The target is a lipoyl-binding domain-containing protein from Actinomycetota.

Target sequence: MFAARAEIVANVWKIVAREGDQVGAGDILAVLESMKMEIPVYAEASGHVSKILVSVGQIVQEGDPLIEIDETASA

Starting minibinder: SFALVDRRNVRLVKKLRKEVWKEAKKRVKDKKILKRTKKDLFDIQGNAIKFARFLIRKSAKRGGSPARMQRRLNMIATKIFMSFLLRVLNQ

In silico complex, binder last:
Amino acid sequence: MFAARAEIVANVWKIVAREGDQVGAGDILAVLESMKMEIPVYAEASGHVSKILVSVGQIVQEGDPLIEIDETASA
Amino acid sequence: SFALVDRRNVRLVKKLRKEVWKEAKKRVKDKKILKRTKKDLFDIQGNAIKFARFLIRKSAKRGGSPARMQRRLNMIATKIFMSFLLRVLNQ
């Protein structure tokens, strides 16, 4: 299990992933907005989305967890 | 090398800024929107370069791969500028 985290202070613009989604490395999980940029947050590894920790419109800080990914293979 | 990653990213970001500006001029009729768009594109260019350098420093500290960082920055820069263009065109 690991979490995709914010790299900088940002507003949560869009949450693409949903709990239970199967995702691959490089898939977009969320989009943050900071400094006039829509910054993509990518999955670093394959797995399924176990928990969404943030809401659209929420302000997040550097290092804040956004989305938990369970890296386990299929059960 | 990370120095090459930085140089390539700066070049890519400037290229994307110019391409997005060209497309915006072609499609947007409202001159007030175009003036704001030009200013925003230069702000985004500067911010994207700063953000990439921050990511490069973090990767270098952790012994990360310049090649992996290059691929990551290519995707990030492309998405940033294409998303901005779409937002401009939907005004």

However plausible they look, the structures and binding effects described here are predictions, not measurements.

The first candidate carries R87->K in the binder's helix 3 and is a better predicted binder. R87 lies against target W13 and forms salt bridges with target E33 and E38, whereas the lysine only grazes E38. Losing those contacts does not explain the gain, but this becomes the working design.

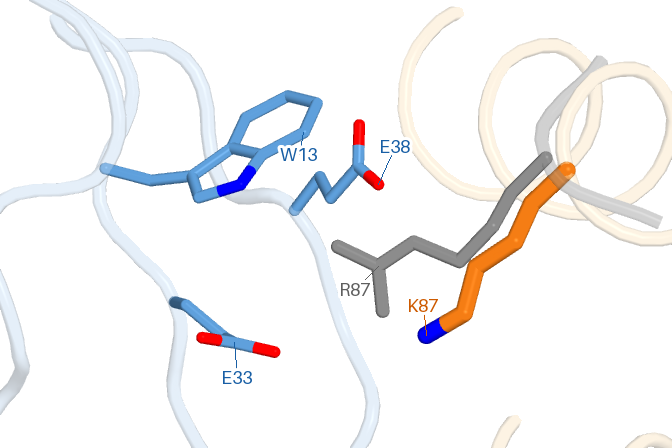
R87->K, with the old side chain in gray, the new one in orange and target W13, E33 and E38 in blue. These views use one predicted model apiece and draw its polar contacts as dashes; a bond that most other predictions lack is treated as absent in the text.

With I80->M, also in helix 3, computed binding goes down sharply. I80 nestles against target M37 and I39, and with methionine there is no reliable model of the complex. Both side chains are hydrophobic, so the compact, branched shape of isoleucine may be what matters. I80 stays.

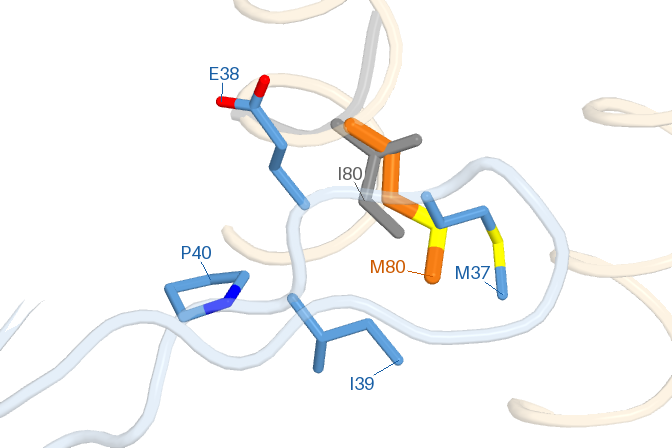
I80->M laid onto the earlier design's pose, beside target M37, E38, I39 and P40.

I80->A is predicted to impair binding severely and is dropped. Again the binder cannot be placed with confidence. Alanine is probably too short to cover the nonpolar surface of target M37 and I39.

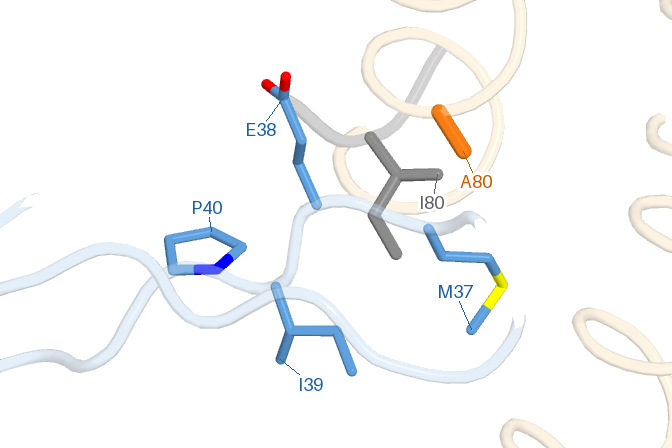
I80->A with target M37, E38, I39 and P40.

A turn along the helix, S83->R makes a far poorer predicted binder. The serine rests against target E38. Arginine forms a salt bridge there and also reaches target W13 and V31, but binder I76 loses contact with target P40. The extra bulk may shift the helix at a cost the new contacts cannot repay, so S83 is retained.

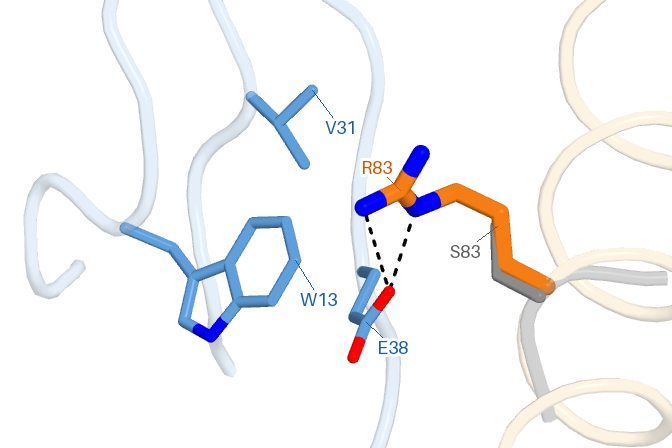
S83->R with target W13, V31 and E38.

The swap I76->R sends computed binding far down. I76 sits against target P40 and Y42, while the arginine candidate has no dependable docked structure. A long, charged side chain plausibly fits badly against these largely nonpolar rings. The working design keeps I76.

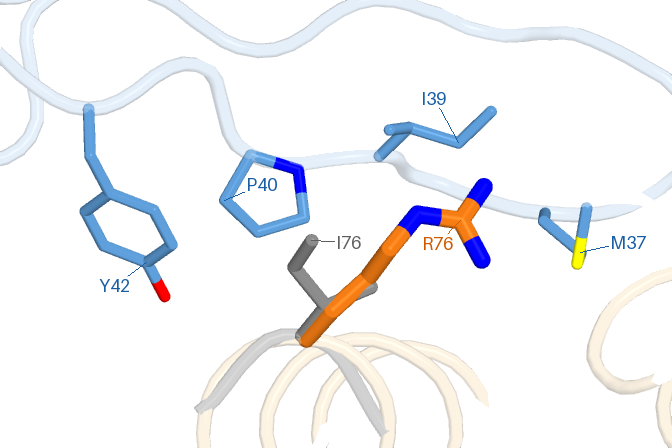
I76->R superimposed on the earlier design's pose, with target M37, I39, P40 and Y42.

Over in helix 2, F54->H is predicted to improve binding. Phenylalanine leans on target loop residues E7 and I8. Histidine instead hydrogen-bonds to the backbone of E7 and to target E62, and binder K58 gains a salt bridge to E62. This acidic patch seems to suit a ring that can make polar contacts. H54 is carried forward.

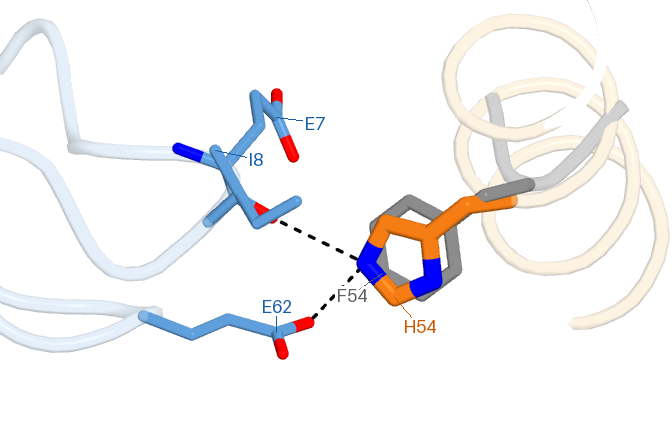
F54->H with target E7, I8 and E62.

The candidate with I80->R is a much poorer predicted binder and is set aside. The isoleucine's contacts with target M37 and I39 give way to an uncertain placement of the binder. Burying a charge against those hydrophobic residues is likely to be costly.

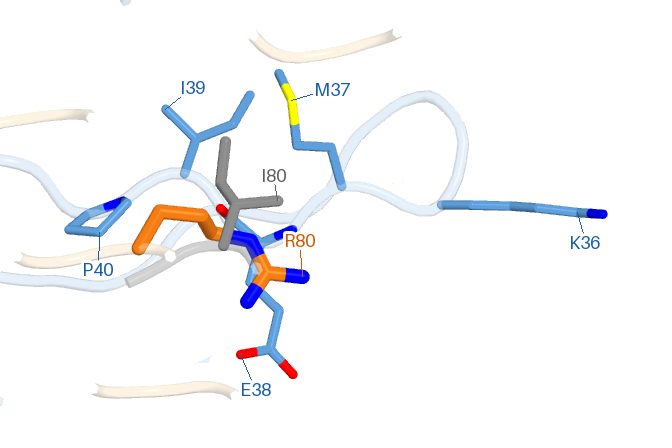
I80->R beside the target stretch from K36 to P40.

A48->V in helix 2 leaves computed binding about level. Alanine hardly reaches target M37, and the larger valine makes proper contact with it. That extra packing brings no evident benefit, so A48 remains.

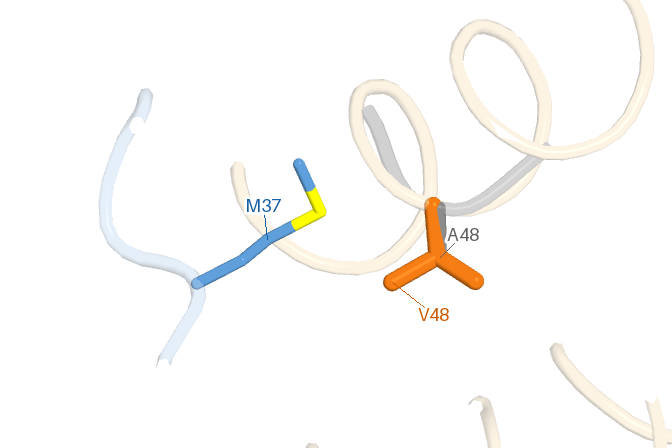
A48->V next to target M37.

I76->M makes little difference to predicted binding. Methionine keeps the contact with target P40 and trades Y42 for I39, while binder I44 picks up target M37 and binder K79 picks up target I28. Given the arginine result, position 76 appears to need hydrophobic character more than one exact shape. The swap is not adopted.

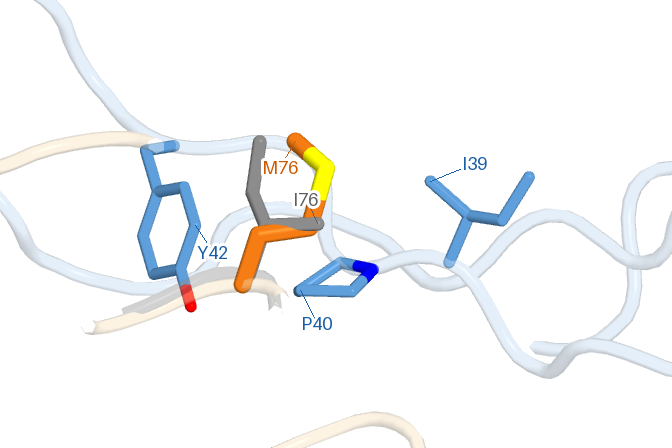
I76->M with target I39, P40 and Y42.

With S83->K, computed binding drops steeply. Serine fits beside target E38, but the lysine candidate yields no trustworthy pose. Lysine and arginine both fare badly despite the nearby acid, which suggests that a long, positive side chain is hard to accommodate here. Serine stays.

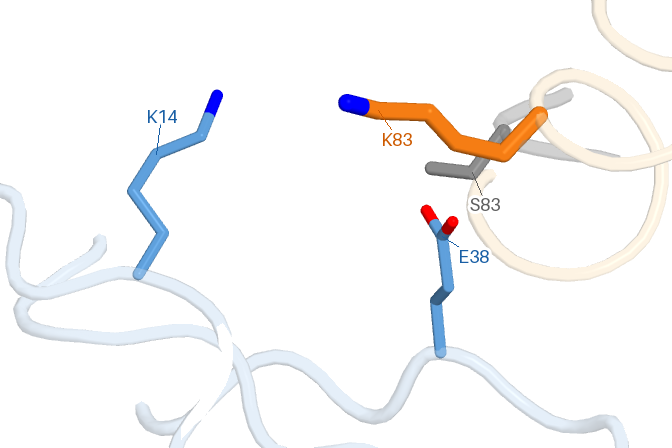
S83->K with target K14 and E38.

The charge reversal K39->E in helix 2 is predicted to leave binding essentially unchanged. Binder K39 lies near the equally positive target K36. Glutamate removes that pairing but finds no lasting partner on the target, so the repulsion is probably minor. The working design keeps K39.

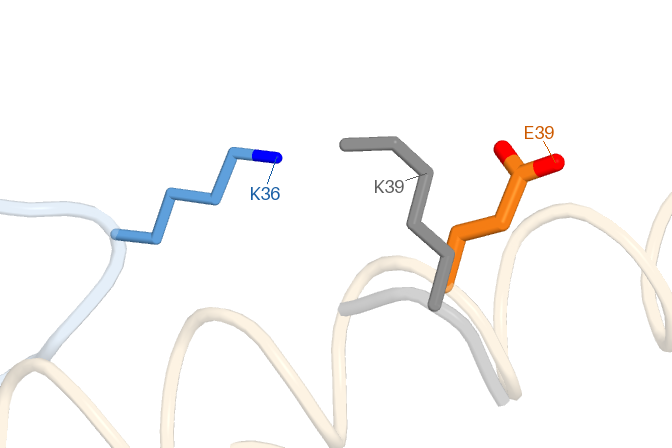
K39->E near target K36.

For K79->F in helix 3, computed binding goes up. Lysine touches only target P40, whereas phenylalanine spreads across target I28, V31, E38 and P40. Binder S83 also gains a hydrogen bond to E38, although binder I80 loses target I39. The likely benefit is that the ring covers a mostly hydrophobic patch that lysine leaves open. F79 joins the working design.

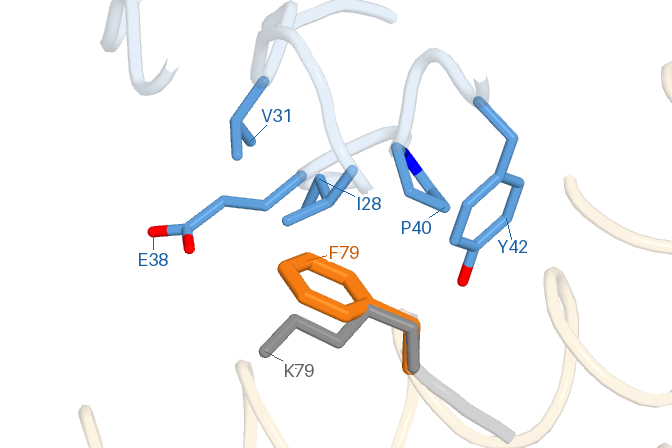
K79->F with target I28, V31, E38, P40 and Y42.

F51->I in helix 2 gives a poorer predicted binder. Phenylalanine spans target E7, I8 and I39. Isoleucine holds on to I8 but otherwise shifts to target M35 and M37. The ring's reach from the target's loop to its strand seems to matter beyond hydrophobicity alone, and F51 is kept.

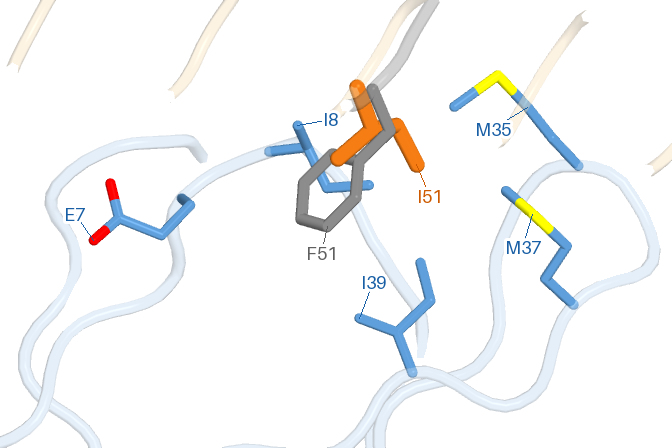
F51->I with target E7, I8, M35, M37 and I39.

I80->N is predicted to impair binding greatly and is discarded. Asparagine keeps the contact with target M37 and adds target E38, hydrogen-bonding to its backbone. In helix 2, binder N47, A48 and F51 gain packing, but D40 and D43 lose their salt bridges to target K36. A polar group in this hydrophobic spot may reseat the binder unfavorably.

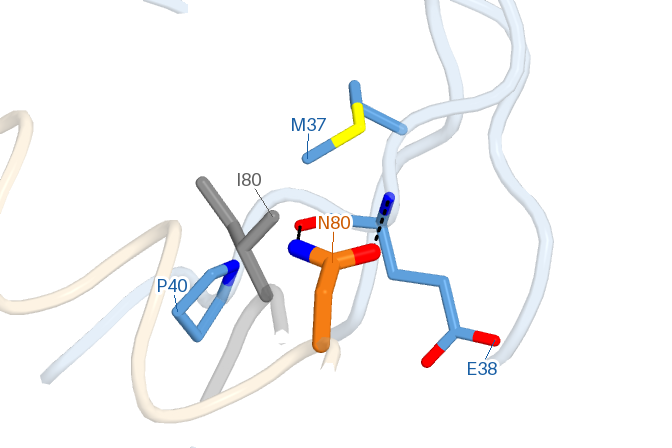
I80->N with target M37, E38 and P40.

After the swap N47->V, computed binding goes down. Both side chains contact target M35 and M37, but only asparagine can hydrogen-bond to the M35 backbone. Losing that bond is the likely cost, and a new salt bridge from binder K87 to target E38 apparently does not make up for it. N47 stays.

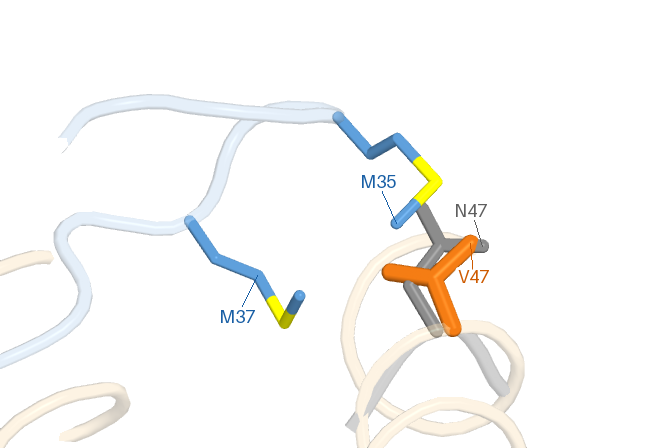
N47->V with target M35 and M37.

L55->Y in helix 2 gives neither a better nor a poorer predicted binder. Either residue lies against target E7. With tyrosine, binder R72 leaves E7 for target Y42 and E44, binder I80 regains target I39, and binder M75 loses its backbone hydrogen bond to Y42. These changes may roughly cancel, and L55 is retained.

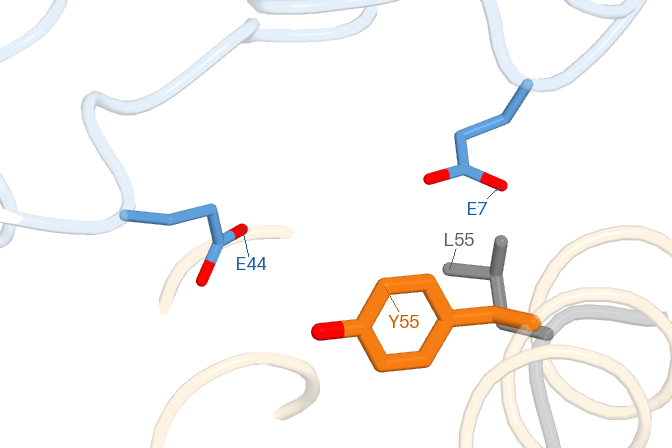
L55->Y with target E7 and E44.

At the same position, L55->N is predicted to impair binding and is not taken up. Asparagine only brushes target E7, where leucine and tyrosine both make full contact. The bond from binder M75 to target Y42 also disappears, but since it does so with tyrosine too, reduced packing is the likelier cause.

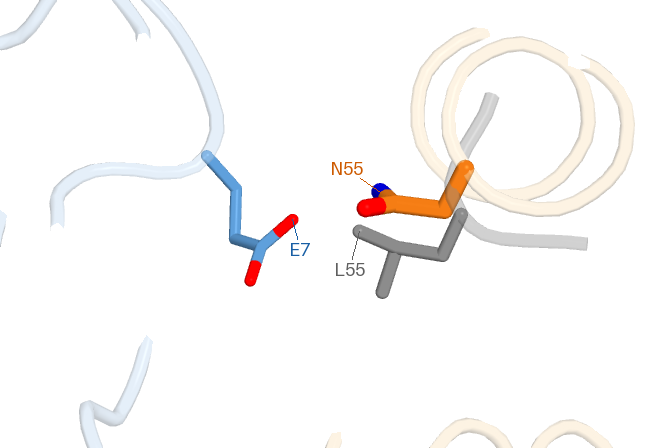
L55->N beside target E7.

The best design overall combines R87->K, F54->H and K79->F. It is a far better predicted binder than the start, and its interface is modelled with confidence.

Its sequence: SFALVDRRNVRLVKKLRKEVWKEAKKRVKDKKILKRTKKDLFDIQGNAIKFARHLIRKSAKRGGSPARMQRRLNMIATFIFMSFLLKVLNQ

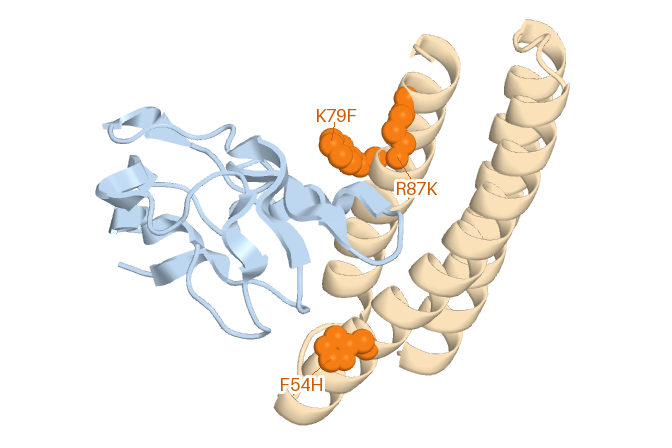
The whole final complex, with the target in pale blue, the binder in pale orange and the side chains that differ from the start as orange spheres.

Against this target, the predictions favor a hydrophobic face on binder helix 3. That means an aromatic ring at 79 over target I28, V31 and P40, isoleucine or methionine at 76 against P40, and specifically isoleucine at 80 against target M37. Beside them, a small serine at 83 suits target E38. Lysine is preferred to arginine at 87, for reasons the contacts do not reveal.

On helix 2, they favor phenylalanine at 51 reaching target I8 and I39, and leucine or tyrosine at 55 against target E7. Polar side chains do well where they can bond to the target's loops: asparagine at 47 to the M35 backbone, and histidine at 54 to the E7 backbone and E62. The modelled interface also has salt bridges from binder D40 and D43 to target K36, and from binder K58 and R72 to target E7, though no swap tests these directly.

The predictions argue most strongly against replacing binder I80, putting arginine at 76, or placing a long, positive residue at 83. They also disfavor giving up the ring at 51, the hydrogen bond at 47 or the packing at 55.